Client: What surface of the target does my nanobody cover?

Consultant: A helical patch on a YCII-related domain-containing protein, where charged side chains lie beside aromatic and aliphatic ones. Every structure and binding effect we discuss is computed, not measured.

Client: Here is the target: MEFVVFYTLREGADRARVLEVYPRHKAYYEAFRAHGGGLLALGPFQTPDPAASSMGLFSSREDAERFIADDPFVLEGLAEPRVLEWNAVRFT

And the starting nanobody: EVQLVESGGGVVQPGGSLRLSCVASRIIVSKTPMAWYRQTPGNQRDWLATILTNGITIYADSVKGRFTVSRDNAKNTVYLQMNSLRPEDTALYYCRDPRNKYWGQGTLVTVSS

Backbone model:
Amino acid sequence: MEFVVFYTLREGADRARVLEVYPRHKAYYEAFRAHGGGLLALGPFQTPDPAASSMGLFSSREDAERFIADDPFVLEGLAEPRVLEWNAVRFT
Amino acid sequence: EVQLVESGGGVVQPGGSLRLSCVASRIIVSKTPMAWYRQTPGNQRDWLATILTNGITIYADSVKGRFTVSRDNAKNTVYLQMNSLRPEDTALYYCRDPRNKYWGQGTLVTVSS
């Protein structure tokens, strides 16, 4: 089972604020992975979708919940996360 | 009512070092991320460093290699060790609990000859 986090930008989250917080977010996800965090992929959609503006892929619910808890985008109130459980078939 | 009290600011010459302290009350610094920011007049507060609950530290590129964030859990205190200070490091320095959105009052650091 895979774990997907969809992020939706909150009201007031303009481009300038996102760019201001992004260096913290980048430092955070790099440190999360470097210390064994199960973050498999992360990034914005090329074009925002009604479902989300970006997503992350995680190896466990525990890692997904731990990641979003201190994600600077979430802490600054720029993004609202929701965790989805995905019964994926992997085609290595 | 959470309080964060910064101290250790002062006047220092270029190339000097200074250690800032942030004493917290009504929160436990080891159970929440703690961060340092600074602000110059007319500008937004700039993020400098964070220490995460598991002790991992992250830094803005502008201070990486010169500043070190740490904590002393017994004293419920977070530190910012600032080395190789430059005139552009002159600012009001703030401690922050970003998870609970608390700020301290700030401590002034002036780097001048």

Numbering runs sequentially along each chain, not by an antibody scheme. The best design so far is the incumbent, and each variant is built on it and compared with it.

In the binder's CDR1, Pro33 rests against target Asp70. Is the P33Y variant a stronger or weaker binder than the starting design?

Consultant: Weaker, by prediction. The tyrosine lies on target Leu75 instead, while binder Tyr37 loses its hydrogen bond to target Arg24 and binder Arg96 its salt bridge to target Glu76. The bulky ring probably shifts the binder off those partners.

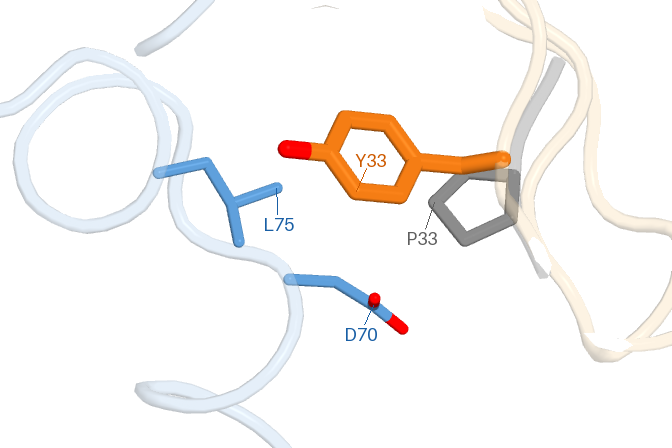
P33Y near target Asp70 and Leu75, with the old side chain gray, the new one orange and target residues blue. The close-ups each come from a single predicted structure, whose polar contacts are dashed; only those that persist from model to model count as bonds in the text.

Client: Binder Ile58 in CDR2 packs against target Ala27 and Tyr28, and Lys101 in CDR3 grazes target Leu75. Following I58W/K101R, how does binding compare?

Consultant: It is predicted to be far worse, with no dependable pose. Tryptophan may be too large for that spot, but the two mutations cannot be judged separately.

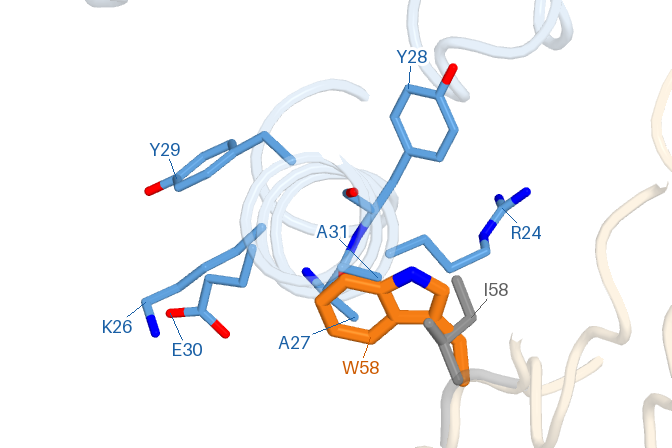
I58W, laid onto the earlier design's pose, near target Ala27, Tyr28 and Ala31.

Client: Pro98 in the binder's CDR3 sits on target Leu75. What's P98K likely to do to binding?

Consultant: Likely diminish it greatly, as no reliable complex emerges. Target Arg24 is nearby, so an added positive charge may be repelled.

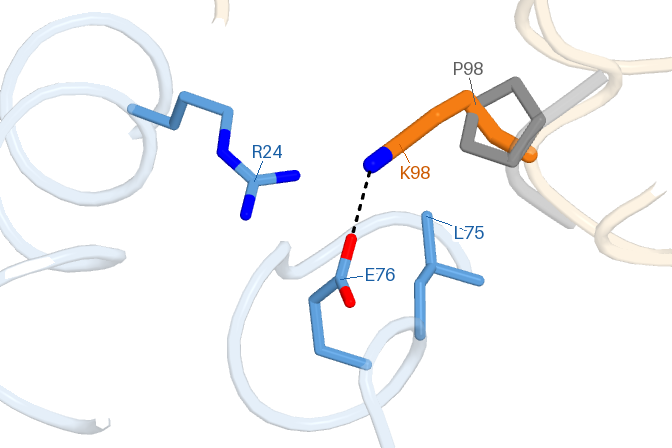
P98K near target Arg24, Leu75 and Glu76.

Client: In CDR2, binder Asn54 has no consistent partner and Ile56 touches target His35. Is N54Y/I56L stronger or weaker?

Consultant: Stronger in the predictions, so it becomes the incumbent. Tyr54 lies against target Arg66, and Leu56 keeps the His35 contact. Binder Leu52 now packs against target Asp70, the backbone of binder Thr53 hydrogen-bonds to that aspartate, and binder Pro33 reaches target Leu75. The loop seems better seated, though the credit belongs to the pair.

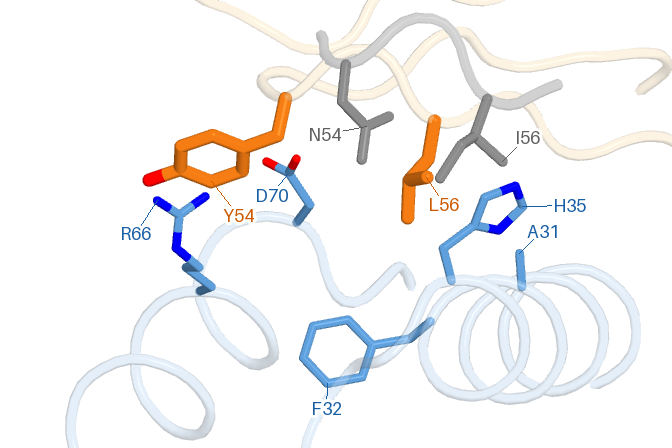
N54Y/I56L near target His35, Arg66 and Asp70.

Client: With binder Leu56 against target His35, how does binding compare following L56Y?

Consultant: It is modelled as worse. The tyrosine spreads across target Ala31, Phe32 and His35, so wider contact does not account for the result. Perhaps a rigid ring fits this helix face less comfortably than leucine.

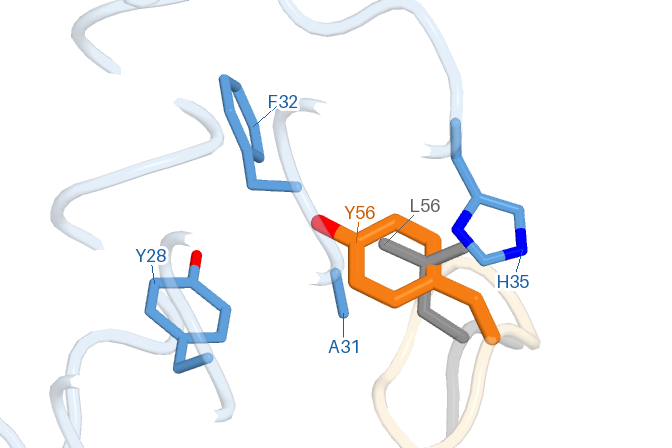
L56Y near target Ala31, Phe32 and His35.

Client: What's L56V, a smaller replacement for that leucine on His35, likely to do?

Consultant: Likely diminish binding. Valine still touches His35, but binder Pro33 leaves target Leu75. Binder Thr53 loses its backbone hydrogen bond to target Asp70, and binder Arg99 its bond to the backbone of target Ala69. A shorter side chain may make the binder settle differently.

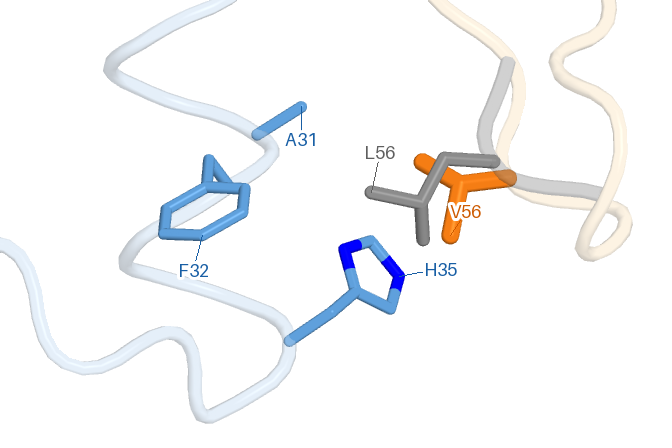
L56V near target Ala31, Phe32 and His35.

Client: Binder Tyr54 leans on target Arg66. Is the Y54S variant stronger or weaker?

Consultant: Weaker, as computed. Serine hydrogen-bonds to target Asp70 through both backbone and side chain, but the Arg66 packing goes. Binder Arg99 also loses its links to target Ala69 and Asp70, and binder Lys101 its bond to the backbone of target Leu75. The new bonds apparently cannot repay those losses.

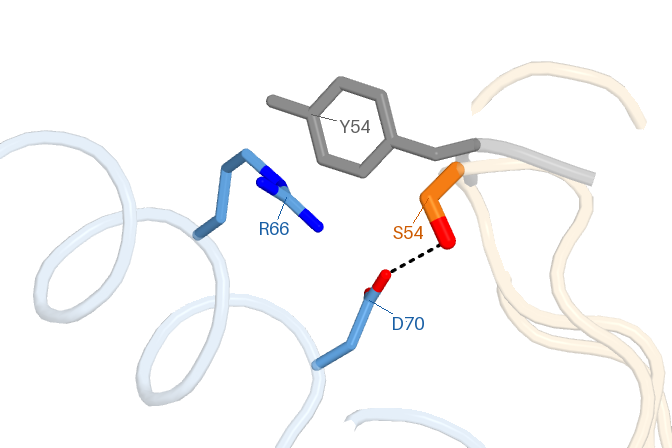
Y54S near target Arg66 and Asp70.

Client: Binder Ile58 still sits on target Ala27 and Tyr28. How does binding compare following I58L?

Consultant: It is predicted to be much worse, and the binder finds no convincing pose. Leucine only moves a branch, which suggests that shape matters here, though no contacts are available to confirm it.

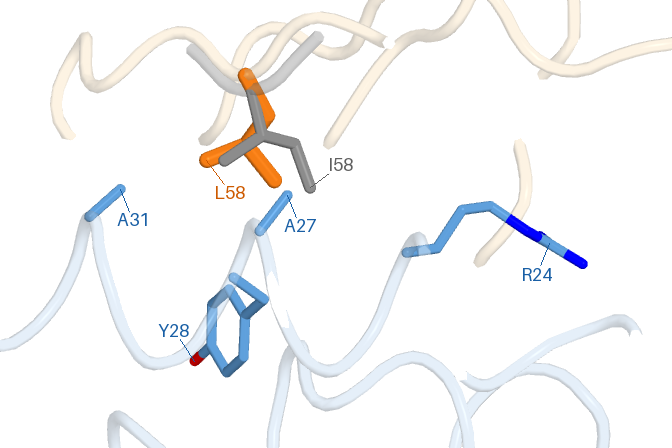
I58L near target Ala27, Tyr28 and Ala31.

Client: And what's I58Y likely to do, at the same spot on Ala27 and Tyr28?

Consultant: Likely enhance binding, and it becomes the incumbent. Tyr58 keeps those partners and adds target Ala31, which binder Leu56 now touches too. A flat ring may suit the surface left open by small alanines. The gain comes even though binder Thr53 loses its hydrogen bonds to target Asp70 and binder Pro33 leaves target Leu75.

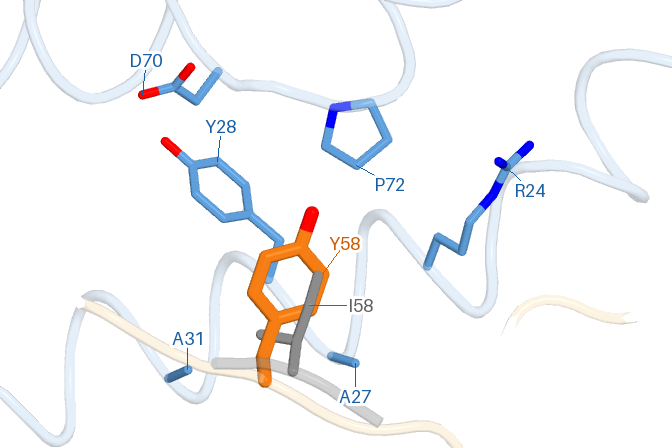
I58Y near target Ala27, Tyr28 and Ala31.

Client: Y54F removes only the hydroxyl from the binder tyrosine on target Arg66. Stronger or weaker?

Consultant: Far weaker, by prediction. Phenylalanine still packs against Arg66, so the contacts leave the drop unexplained. The comparison does point to the hydroxyl, which may suit these partly polar surroundings.

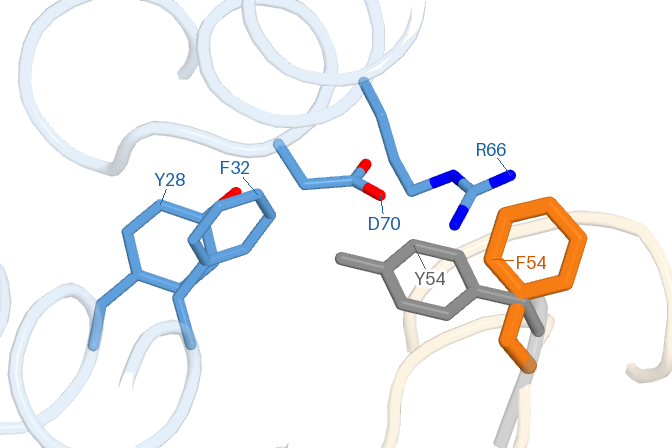
Y54F near target Tyr28, Phe32, Arg66 and Asp70.

Client: Binder Leu56 now covers target Ala31, Phe32 and His35, and Tyr58 covers target Ala27, Tyr28 and Ala31. Following L56I/Y58P, how does binding compare?

Consultant: It is modelled as far worse. Both new residues keep those partners, and binder Arg99 slips off target Leu75, which hardly explains so large a fall. Proline could distort the backbone, but neither mutation is isolated here.

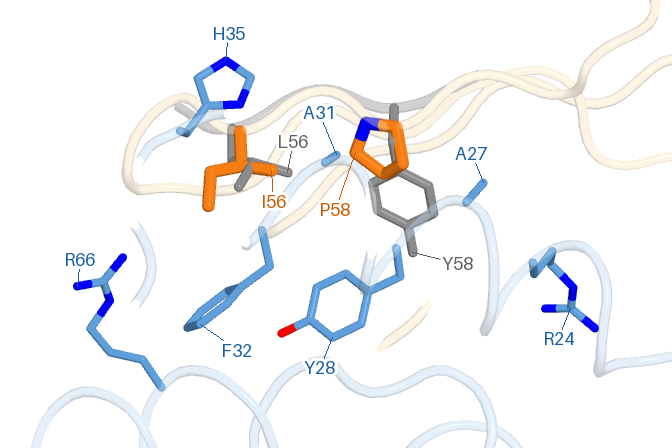
L56I/Y58P near target Ala27, Tyr28, Ala31, Phe32 and His35.

Client: Leu52 in the binder's CDR2 touches target Tyr28 and Asp70. What's L52F likely to do?

Consultant: Likely diminish binding severely, with no trustworthy pose remaining. The space between those target residues is probably too tight for a phenyl ring.

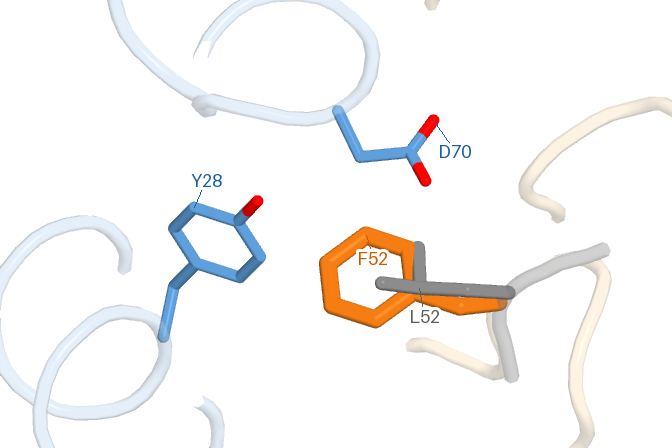
L52F near target Tyr28 and Asp70.

Client: Y54W/Y58M replaces the binder tyrosine on target Arg66 and the one on target Ala27, Tyr28 and Ala31. Is it stronger or weaker?

Consultant: Much weaker in the predictions. Trp54 adds target Phe32 and His35, Met58 keeps the old partners, and binder Pro98 packs against target Leu75. Those contacts give no reason for the loss, and either mutation could be responsible.

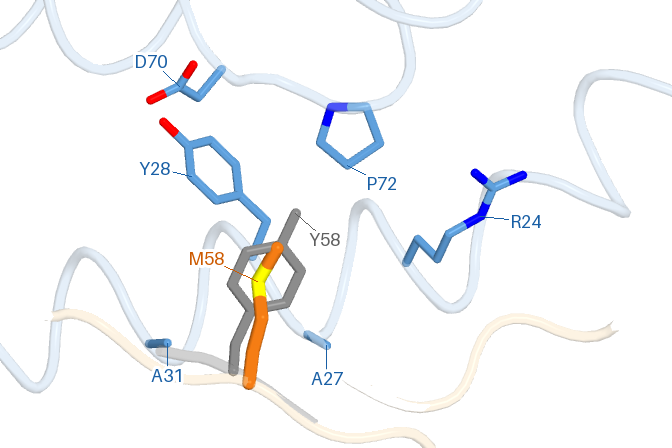
Y58M near target Ala27, Tyr28 and Ala31.

Client: By now binder Pro98 only brushes target Leu75. How does binding compare following P98E?

Consultant: It is predicted to be better, making this the incumbent. Glu98 forms a salt bridge with target Arg24, which apparently outweighs its closeness to the negative target Glu76. That fits the poor showing of lysine here.

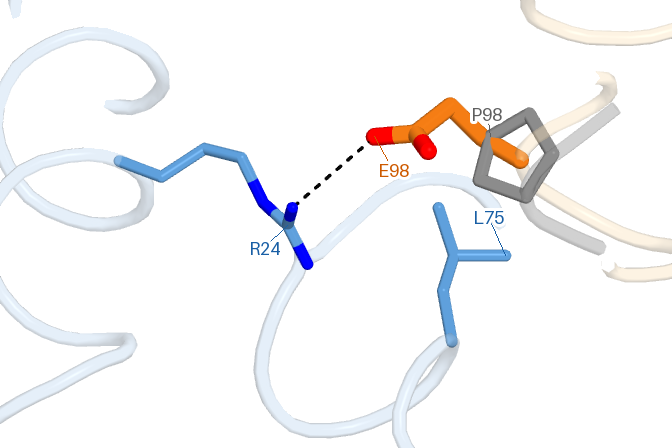
P98E near target Arg24 and Leu75.

Client: Back to binder Leu52, against target Tyr28 and Asp70. What's L52T likely to do?

Consultant: Likely enhance binding, so it is carried forward. Threonine keeps both partners. Binder Thr53 regains its backbone hydrogen bond to Asp70, and binder Pro33 packs against Asp70 and target Leu75, although binder Tyr58 leaves target Ala31. A smaller, more polar residue plausibly lets the loop settle beside the aspartate, where phenylalanine would crowd it.

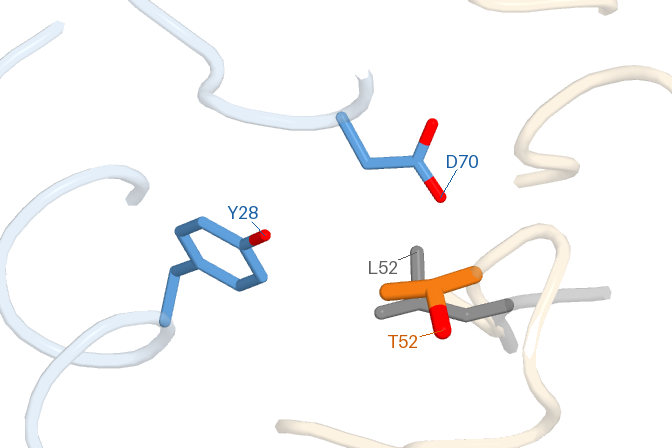
L52T near target Tyr28 and Asp70.

Client: Binder Lys101 hydrogen-bonds to the backbone of target Leu75 and lies against target Glu76. Is K101L stronger or weaker?

Consultant: Neither, as it is predicted to be about on par, and the incumbent stays. Leucine makes only glancing contact with both residues, so the lysine's bond seems to contribute little.

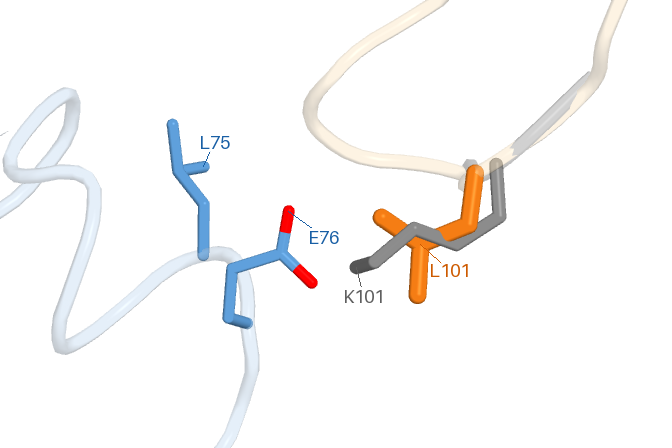
K101L near target Leu75 and Glu76.

Client: Binder Arg99 forms a salt bridge with target Asp70, hydrogen-bonds to the backbone of target Ala69 and packs against target Leu75. Following R99K, how does binding compare?

Consultant: It is modelled as comparable, so Arg99 remains. Lysine keeps only the Leu75 packing. The polar links may be worth little in competition with water, or a long, positive side chain may be enough.

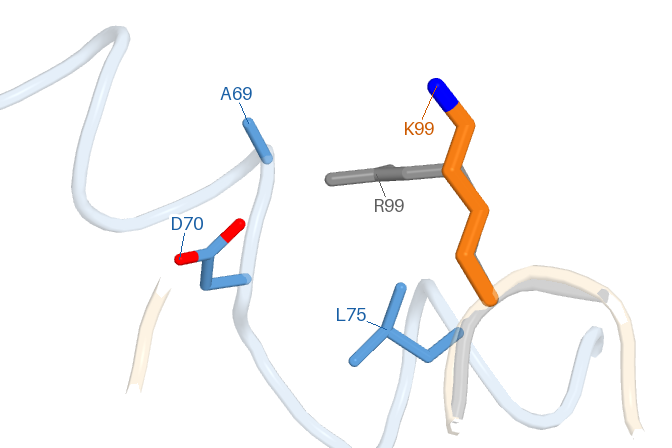
R99K near target Ala69, Asp70 and Leu75.

Client: Binder Glu98 pairs with target Arg24 and sits near target Glu76. What's E98R likely to do?

Consultant: Likely diminish binding. Arginine bridges to Glu76 but brings positive charge close to Arg24. Binder Tyr37 loses its hydrogen bond to Arg24, and binder Arg96 its salt bridge to Glu76. Taken with the lysine and glutamate results, this suggests Arg24 is the charge to complement from here.

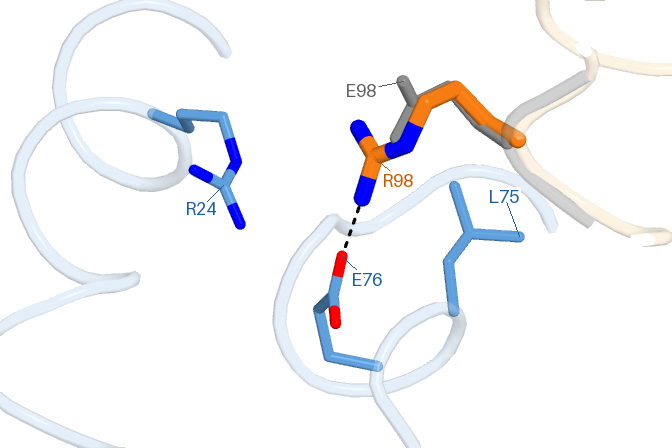
E98R near target Arg24, Leu75 and Glu76.

Client: In this incumbent, binder Tyr54 hydrogen-bonds to target Tyr28 and packs against target Phe32, Arg66 and Asp70. Is Y54S stronger or weaker in this setting?

Consultant: Weaker again, by prediction. Serine scarcely reaches Arg66 and Asp70. Tyrosine seems to supply both a ring for packing and a hydroxyl able to reach Tyr28, whereas serine lacks the ring and phenylalanine the hydroxyl.

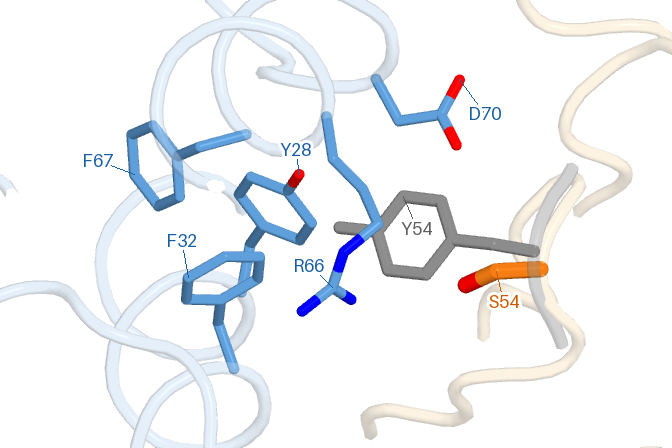
Y54S near target Tyr28, Phe32, Arg66 and Asp70.

Client: Which design comes out best overall?

Consultant: The one carrying L52T/N54Y/I56L/I58Y/P98E. It is predicted to bind far better than the start, with a confidently modelled interface.

Its sequence is: EVQLVESGGGVVQPGGSLRLSCVASRIIVSKTPMAWYRQTPGNQRDWLATITTYGLTYYADSVKGRFTVSRDNAKNTVYLQMNSLRPEDTALYYCRDERNKYWGQGTLVTVSS

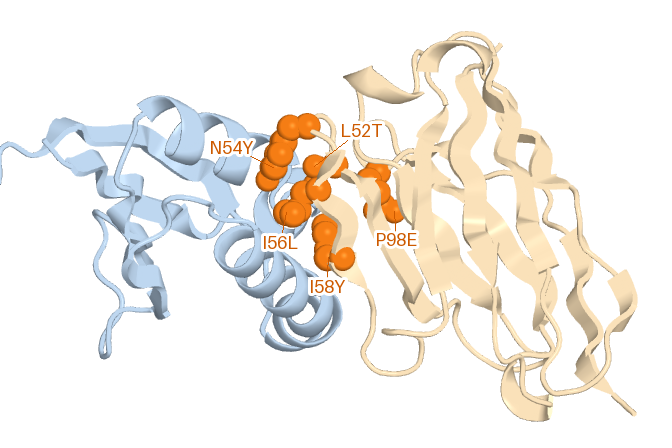
The whole final complex, with the target pale blue, the binder pale orange and side chains that differ from the start as orange spheres.

Client: So what does this target want from a binder?

Consultant: The predictions favor a closely fitted CDR2. That means compact threonine at 52 against target Tyr28 and Asp70, with Thr53 hydrogen-bonding to Asp70. They favor tyrosine at 54 between target Tyr28 and Arg66, leucine at 56 over target Ala31, Phe32 and His35, and tyrosine at 58 on target Ala27 and Tyr28.

In CDR3 they favor glutamate at 98 facing target Arg24, which framework Tyr37 and Trp47 also engage, while binder Arg96 pairs with target Glu76. Binder Pro33 stays small against target Asp70 and Leu75. Lysine at 99 and leucine at 101 are tolerated without predicted gain.

They disfavor bulky rings at binder positions 33 and 52, serine or phenylalanine at 54, valine or tyrosine at 56, leucine at 58 and positive charge at 98. On this surface, fit and charge pairing appear to matter more than touching extra residues.